# Mutating a minibinder against pyridoxal kinase

The target is pyridoxal kinase from Mesangiospermae.

Target sequence: MVVITSVHIEDNLLLIGSHQKEKGQPPEQFRIVIPKIPAYFTGTGDLTTALLLGWSNKYPDNLDRASELAVSSLQALLYRTVNDYKTVGFDPQSSSLEIRLIQSRDDICNPQVNYKAEKYN

Starting binder sequence: NSARFLIVVDSDGKVRVLRLGGNPVVVDPKEDIENMIDFARKILDELDEDSERLRRIIRKLERILDELDNGEVVPPAAFV

Modelled complex:
């Protein structure tokens, strides 16, 4: 199964996924629209991959569900990081932000699923 | 049968190949890559704007597919 995590579209990112469950059968394909956060972050590529791996191991036959959870975990963490910097008066676009990983543990493990996969086929 | 693989491509075109747990599957990783190339091209055609990054990702996936056809092993850390 294959995931492209971030296709840039205007104000959004698009995650696309493709999962062939049986040889000779059409793949299950989906997309998730993700709002862009106007900030710079470090380490998001490795974190997104780890979230996708963790949720895909829990839902090995539902890449769409695993992707929804990974995106929801990531977005919750990024919004928390931005809000923490804004609360202390820093401009979130002035430098790369350190992700609030420890403070976001509950959001990572029990995300509110706010970003739904749309089946393409 | 082969192991379950998750291939993750980020916006910079970095490819990560990850092994999942669970039962082996009969699906060839080359078919997964071919299916994503076709899907990504459909997405590219449906976008009103031109995406150079998505084109580069497609070309990188095509290169990986060609390397697999030539019998080359693509280790998880081979693509930086």
């Amino acid at each position: 199964m294959v995931v492209i995590t971030s296709v840039h579209i205007e104000d959004n990112l698009l995650l696309i996924g493709s999962h062939q469950k049986e040889k000779g059968q059409p793949p299950e394909q989906f997309r998730i629209v993700i709002p862009k956060i106007p900030a710079y972050f470090t380490g998001t590529g490795d974190l997104t991959t780890a979230l996708l791996l963790g949720w895909s191991n829990k839902y090995p036959d539902n890449l769409d569900r695993a992707s929804e959870l990974a995106v929801s975990s990531l977005q919750a963490l990024l919004y928390r990081t931005v809000n923490d910097y804004k609360t202390v008066g820093f401009d979130p676009q002035s430098s790369s932000l350190e992700i609030r990983l420890i403070q976001s543990r509950d959001d990572i493990c029990n995300p509110q699923v706010n970003y739904k996969a749309e089946k393409y086929n | 049968n082969s192991a379950r693989f998750l291939i993750v491509v980020d916006s910079d075109g970095k490819v990560r190949v990850l092994r999942l747990g669970g039962n082996p599957v009969v699906v060839d990783p080359k078919e997964d890559i071919e299916n994503m190339i076709d899907f990504a091209r459909k997405i590219l055609d449906e976008l009103d704007e031109d995406s150079e990054r998505l084109r580069r990702i497609i070309r990188k996936l095509e290169r990986i597919l060609d390397e697999l056809d030539n019998g080359e092993v693509v280790p998880p850390a081979a693509f930086v």

All structures here, and all gains, losses and ties in binding, are computed rather than measured.

## Valine 9 to tyrosine, arginine 16 to glutamate, phenylalanine 39 to glutamine

Relative to the reference, initially the starting binder, this mutant is predicted to bind far worse. No reliable complex emerges, so the cause is unresolved. In the reference, binder Val9 pairs with a target strand, Arg16 forms a salt bridge to target Asp46, and helical Phe39 lies against target Ile16, Phe30 and Tyr120.

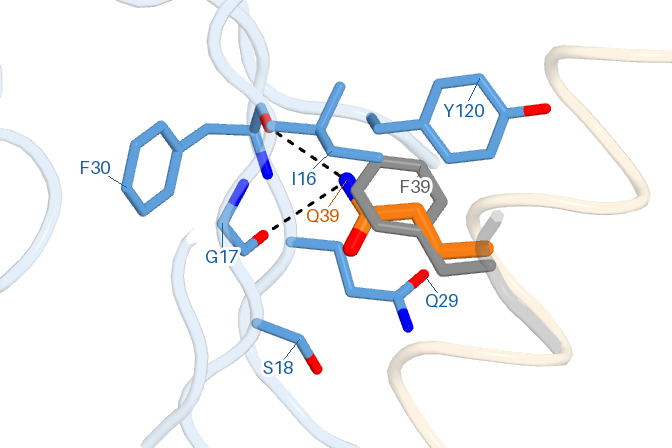
Phenylalanine 39 to glutamine near target Ile16, Phe30 and Tyr120, with the old side chain gray, the new orange and target residues blue. In every panel, a dashed line is a polar contact in that particular model; the text goes by what most predictions agree on, which may be fewer bonds.

## Leucine 20 to tryptophan, asparagine 35 to valine

Basically, these mutations push predicted binding sharply downward. Binder loop residue 20 leaves target Met1 and Ser56 for Leu53 and Asn57, while the binder's Gly21 and Val27 lose contacts. On the binder helix, nonpolar Val35 lacks asparagine's hydrogen bond to target Gln20.

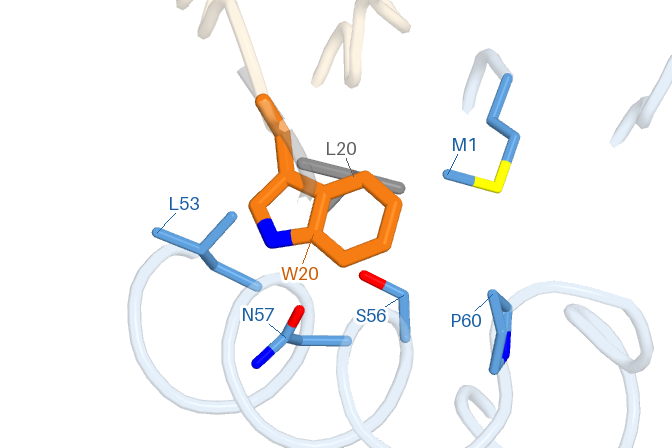
Leucine 20 to tryptophan near target Met1, Leu53, Ser56 and Asn57.

## Leucine 18 to phenylalanine, glutamate 31 to tryptophan, aspartate 32 to histidine

Per the model, this combination probably lowers affinity greatly. Binder Phe18 keeps leucine's partners, and Trp31 gains packing on the target loop around Glu22. However, binder His32 loses aspartate's hydrogen bond to the target Met1 backbone, and binder Val27 loses its hold on that loop.

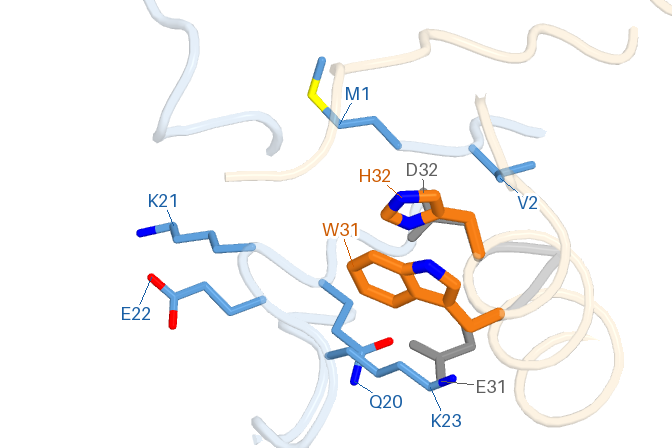
Aspartate 32 to histidine and glutamate 31 to tryptophan near target Met1, Gln20 and Glu22.

## Arginine 16 to isoleucine, lysine 42 to alanine, leucine 47 to alanine

The mutant's predicted complex is about as tight as the reference's. On the binder's second strand, Ile16 still touches target Thr49 but gives up the salt bridge to Asp46. Binder Ala42 remains marginal, and Ala47 meets target Glu10. The salt bridge appears dispensable here.

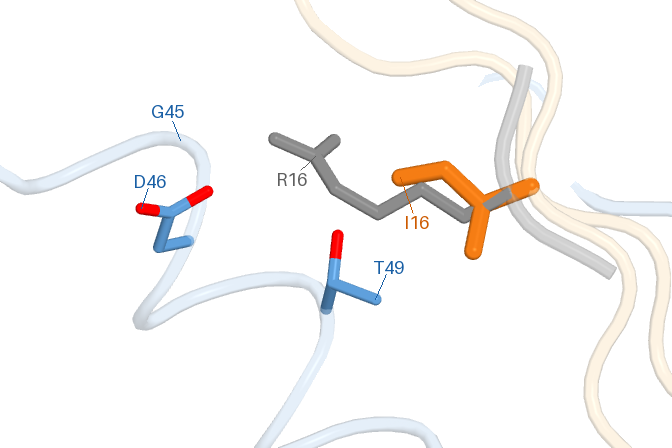
Arginine 16 to isoleucine near target Asp46 and Thr49.

## Isoleucine 7 to tryptophan, valine 27 to asparagine, aspartate 32 to valine

Relative to the reference, this mutant is expected to bind about the same. Binder Trp7 preserves strand pairing with target Met1 and Val3, which uses backbone atoms. Binder Val32 loses the hydrogen bond to target Met1, perhaps offset by Asn27 bonding to the target Gln20 backbone.

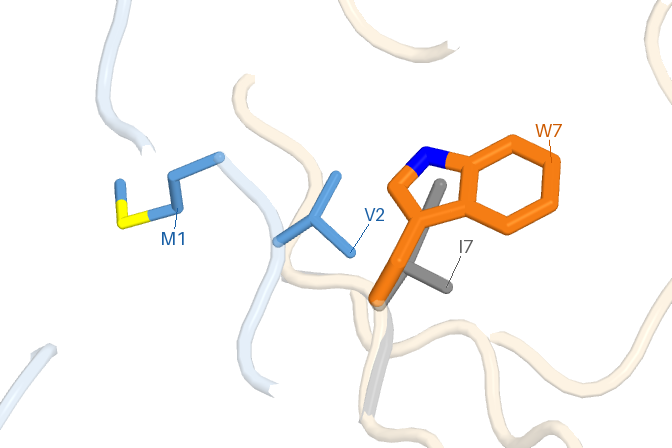
Isoleucine 7 to tryptophan beside target Met1 and Val2.

## Phenylalanine 39 to tyrosine, glutamate 49 to proline

Basically, this pair drives predicted binding steeply downward. Binder Tyr39 hydrogen-bonds to the target Phe30 backbone but leaves Gly17, and binder Met36 and Glu46 lose packing. The added hydroxyl may fit poorly, although Pro49, replacing a barely engaged glutamate, could also distort its binder loop.

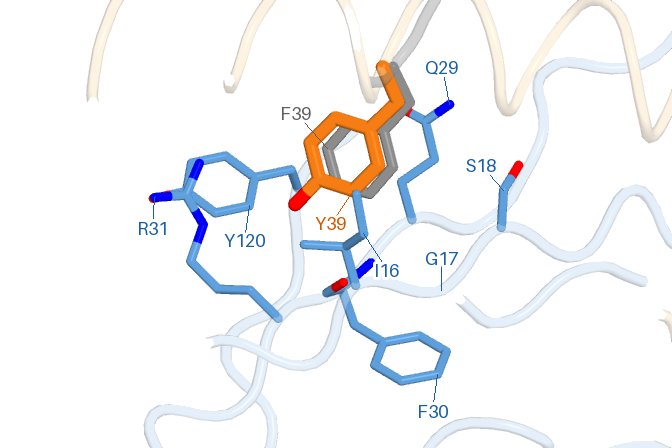
Phenylalanine 39 to tyrosine near target Ile16, Gly17, Phe30 and Tyr120.

## Methionine 36 to glutamine, leucine 47 to tryptophan, isoleucine 57 to methionine

Per the model, these mutations probably lower affinity. Binder Met36 lies across target Val2, Val3, Ile4 and Ile16. Glutamine adds hydrogen bonds to the backbone there but loses packing on Val3 and Ile16, plausibly a poor trade on a hydrophobic surface. Binder Trp47 gains hydrophobic contacts, and Met57 retains target Ile4.

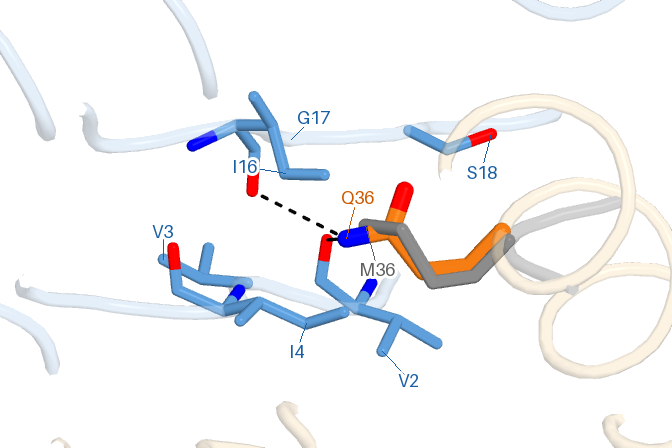
Methionine 36 to glutamine among target Val2, Val3, Ile4 and Ile16.

## Phenylalanine 39 to isoleucine, lysine 42 to leucine

The modelled complex is likely no tighter or looser than the reference's. Binder Ile39 keeps target Ile16, Gln29 and Tyr120 while releasing Gly17 and Phe30, and neighboring Leu42 gains packing on target Tyr120. An aromatic ring seems optional at position 39.

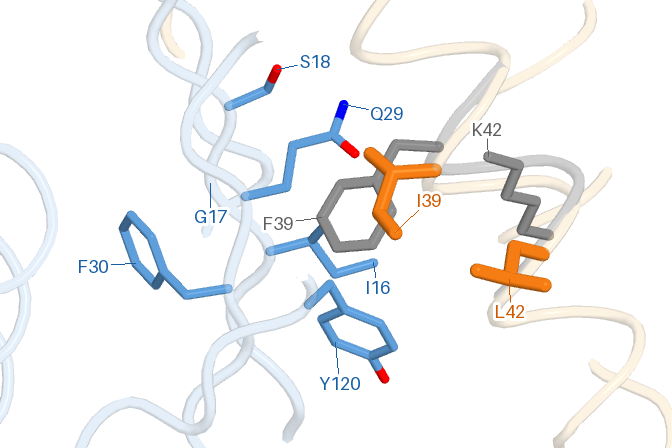
Phenylalanine 39 to isoleucine and lysine 42 to leucine near target Ile16, Gln29 and Tyr120.

## Isoleucine 7 to valine, leucine 20 to tyrosine

Relative to the reference, this mutant is predicted to bind worse. Binder Val7 keeps isoleucine's contacts, and Tyr20 adds target Leu53 and Asn57. Yet the binder's Gly21 and Val27 lose contacts, as with Trp20, suggesting that a ring here displaces the loop.

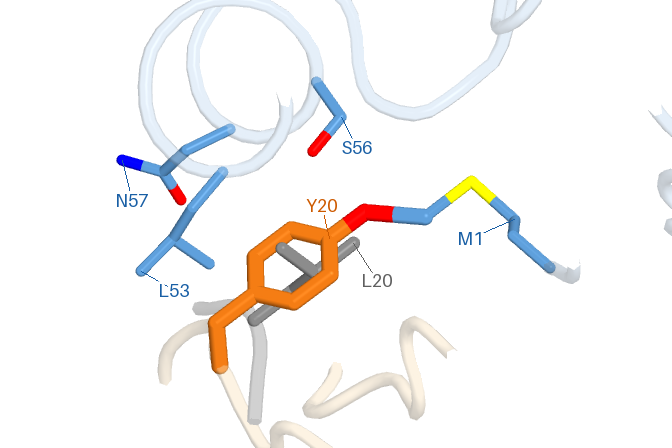
Leucine 20 to tyrosine near target Met1, Leu53, Ser56 and Asn57.

## Arginine 16 to glutamate, leucine 18 to methionine, leucine 20 to phenylalanine

Basically, this set pushes predicted binding downward. Binder Glu16 puts negative charge beside target Asp46, turning attraction into likely repulsion. Binder Met18 keeps leucine's contacts, while with Phe20 the Gly21 hydrogen bond to target Asn57 again disappears. Either the charge or the ring could be responsible.

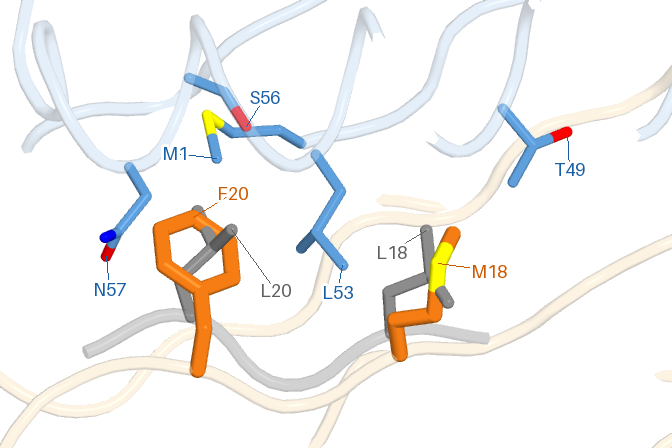
Leucine 20 to phenylalanine and leucine 18 to methionine near target Met1, Thr49, Leu53 and Asn57.

## Glycine 21 to glutamate, aspartate 48 to proline

Per the model, this pair probably boosts affinity, and the mutant becomes the reference. Binder Glu21 keeps the backbone hydrogen bond to target Asn57 and adds packing there. Binder Pro48 rests on target Ile9 and Glu10, where aspartate made no lasting contact. Both mutations may also stiffen their loops.

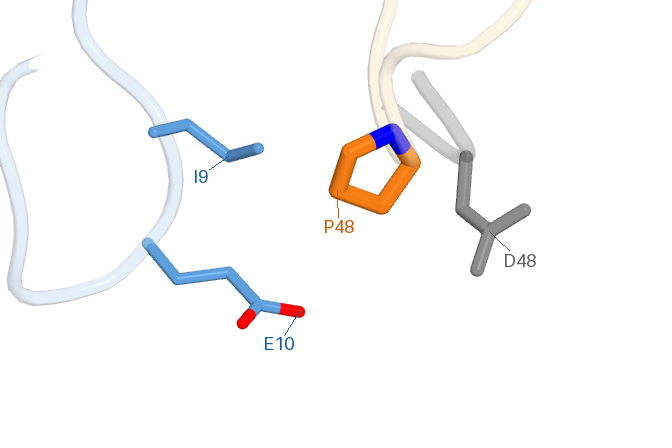
Aspartate 48 to proline beside target Ile9 and Glu10.

## Valine 26 to aspartate, aspartate 32 to glutamate, valine 80 to glutamine

The resulting complex is predicted to be tighter than the reference's, so these mutations are also carried forward. Binder Asp26 adds a backbone hydrogen bond with target Lys23, whose charge it complements. The longer binder Glu32 keeps its bonds to the target Met1 and Gln20 backbones and now packs against Gln20. Binder Gln80 stays outside the interface.

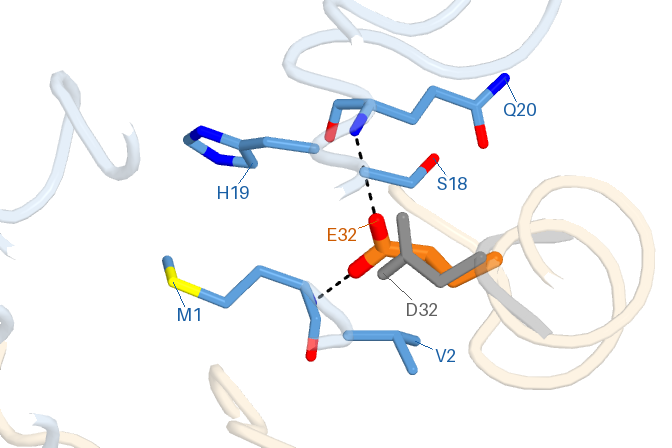
Aspartate 32 to glutamate near target Met1 and Gln20.

## Isoleucine 43 to valine, glutamate 46 to tryptophan

Relative to the new reference, this mutant is predicted to bind about the same. The shorter binder Val43 keeps target Ile16 but loses Leu14 and Tyr120. Binder Trp46 trades a hydrogen bond to target Tyr120 for packing on Ile9 and Arg31, which may compensate.

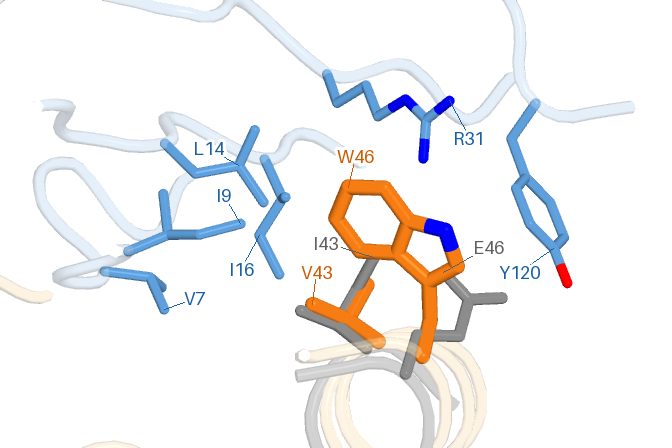
Isoleucine 43 to valine and glutamate 46 to tryptophan near target Ile9, Ile16, Arg31 and Tyr120.

## Leucine 6 to serine, valine 9 to leucine, valine 27 to glutamate

Basically, these mutations send predicted binding far downward. Binder Leu9 preserves strand pairing, but small, polar Ser6 loses target Leu52, and Glu27 leaves target Gln20 and Glu22, possibly repelled by the latter. Binder Leu20 and Glu21 also lose contacts.

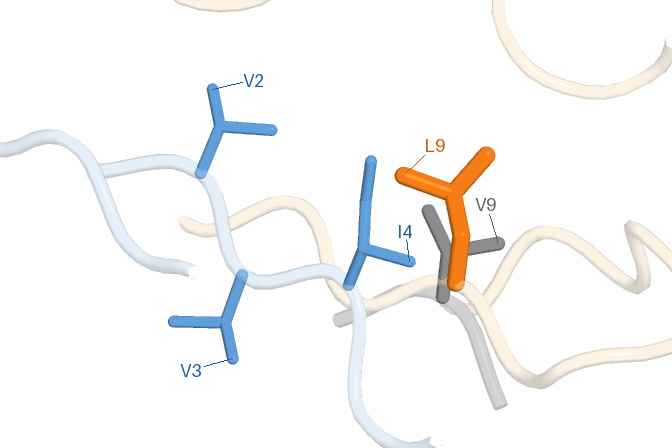
Valine 9 to leucine beside target Val2, Val3 and Ile4.

## Leucine 18 to glycine, phenylalanine 39 to methionine

Per the model, this pair probably leaves affinity about unchanged. Binder Gly18 gives up packing on target Thr49 and Leu53, but binder Leu20 now reaches Leu53, perhaps covering the gap. Binder Met39 keeps the same target partners as Ile39 did.

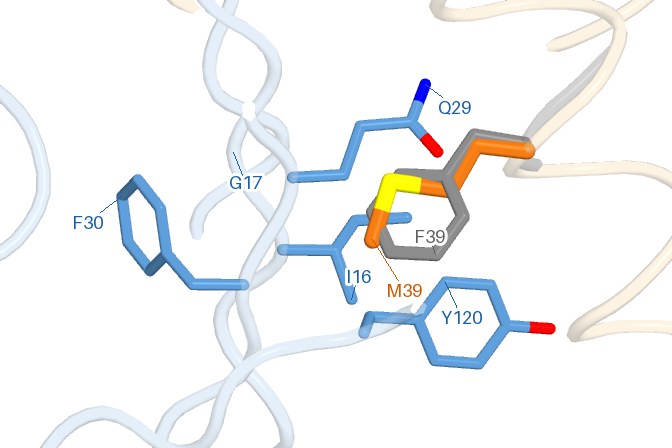
Phenylalanine 39 to methionine near target Ile16, Gln29 and Tyr120.

## Isoleucine 7 to asparagine, valine 9 to threonine, glutamate 31 to asparagine

The modelled complex is likely looser than the reference's. Binder Asn7 and Thr9 keep the strand pairing but set polar groups against hydrophobic target Val2 and Ile4, which may be costly. The shorter binder Asn31 also loses glutamate's hydrogen bond to target Gln20.

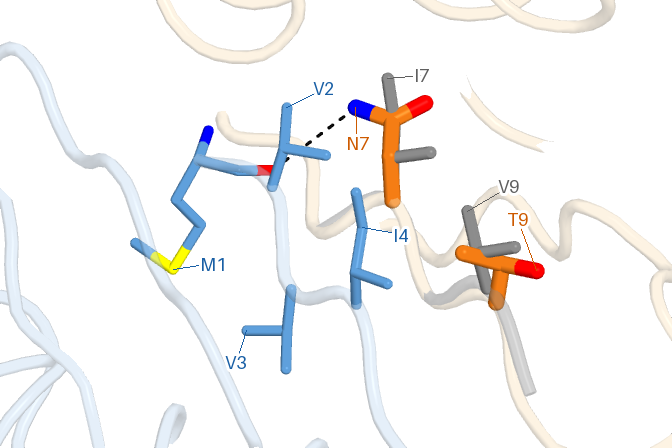
Valine 9 to threonine and isoleucine 7 to asparagine beside target Val2 and Ile4.

## Leucine 6 to isoleucine, leucine 18 to isoleucine, phenylalanine 39 to tryptophan

Relative to the reference, this mutant is expected to bind worse. Binder Ile18 keeps its partners, but Ile6 loses target Leu52, and the binder's Val8 and Val9 lose contacts. Binder Trp39 gains hydrogen bonds to the target backbone yet leaves target Ile16, suggesting it is too bulky.

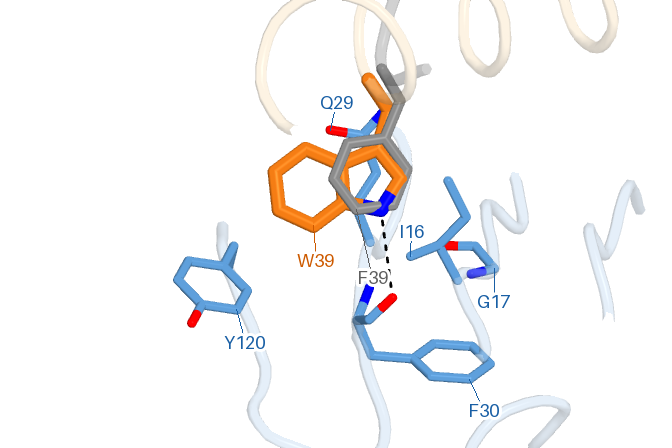
Phenylalanine 39 to tryptophan near target Ile16, Gly17 and Phe30.

## Alanine 40 to tyrosine, isoleucine 43 to tryptophan

Basically, this pair pushes predicted binding strongly downward. Binder Tyr40 reaches target Thr5 and Ile16, and Trp43 reaches target Arg31, but binder residues 42, 43 and 46 all lose target Tyr120. The large rings may wedge the binder helix away.

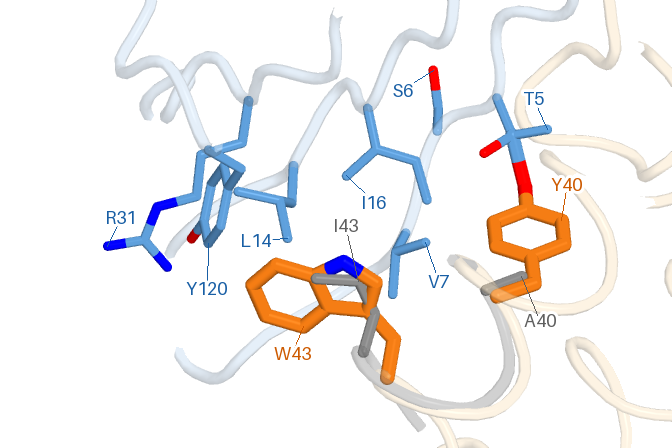
Isoleucine 43 to tryptophan and alanine 40 to tyrosine near target Thr5, Ile16, Arg31 and Tyr120.

## Leucine 18 to phenylalanine, leucine 20 to alanine

Per the model, these mutations probably lower affinity. Binder Phe18 keeps target Thr49 and Leu53, but Ala20 only grazes target Met1 and loses Ser56. Binder Leu6 and Asp26 also lose contacts. Alanine may be too small where aromatic residues seem too large.

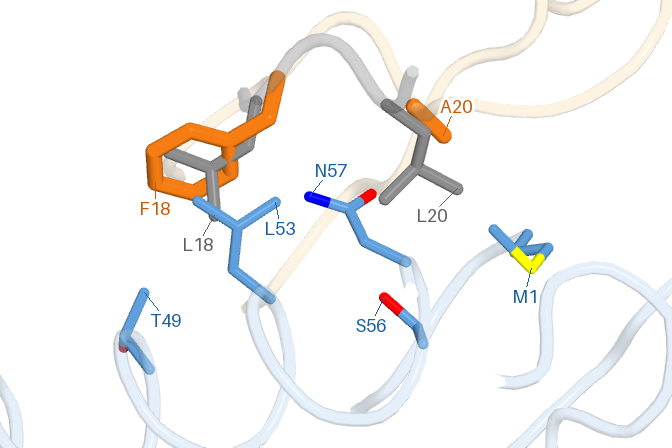
Leucine 18 to phenylalanine and leucine 20 to alanine near target Met1, Thr49, Leu53 and Ser56.

## What the target wants from a binder

The best design, predicted to bind better than the start, carries glycine 21 to glutamate, valine 26 to aspartate, aspartate 32 to glutamate, aspartate 48 to proline and valine 80 to glutamine.

Final binder sequence: NSARFLIVVDSDGKVRVLRLEGNPVDVDPKEEIENMIDFARKILDELPEDSERLRRIIRKLERILDELDNGEVVPPAAFQ

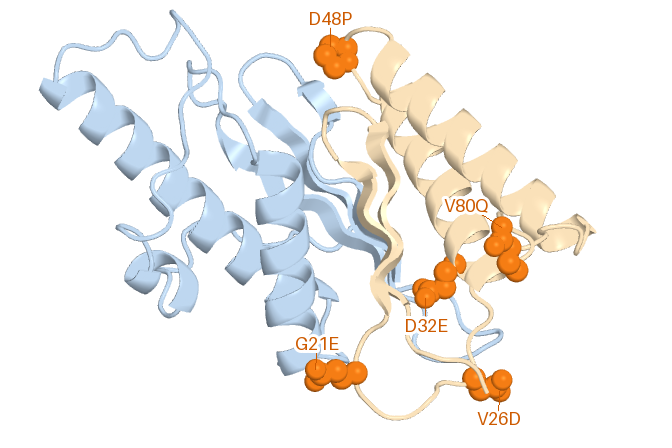
The final complex, with the target pale blue, the binder pale orange and mutated side chains as orange spheres.

Because every mutant combines mutations, individual preferences are inferences. The predictions favor a binder strand, residues 5 to 9, paired with target Met1 through Thr5, with hydrophobic side chains at 7 and 9 and leucine at 6 reaching target Leu52. Along the binder helix, they favor Met36, a medium-sized hydrophobic residue at 39, a small residue at 40 and an aliphatic one at 43, covering the target surface from Val2 and Ile4 to Ile16 and Tyr120.

At the edges, they favor binder Leu20 by target Met1 and Ser56, Glu21 against target Asn57, Asp26 and Glu32 by target Lys23 and Gln20, and Pro48 against target Ile9. They disfavor negative charge facing target Asp46, polar groups on the hydrophobic surface, and large rings at binder positions 20, 40 and 43, even when those rings add contacts.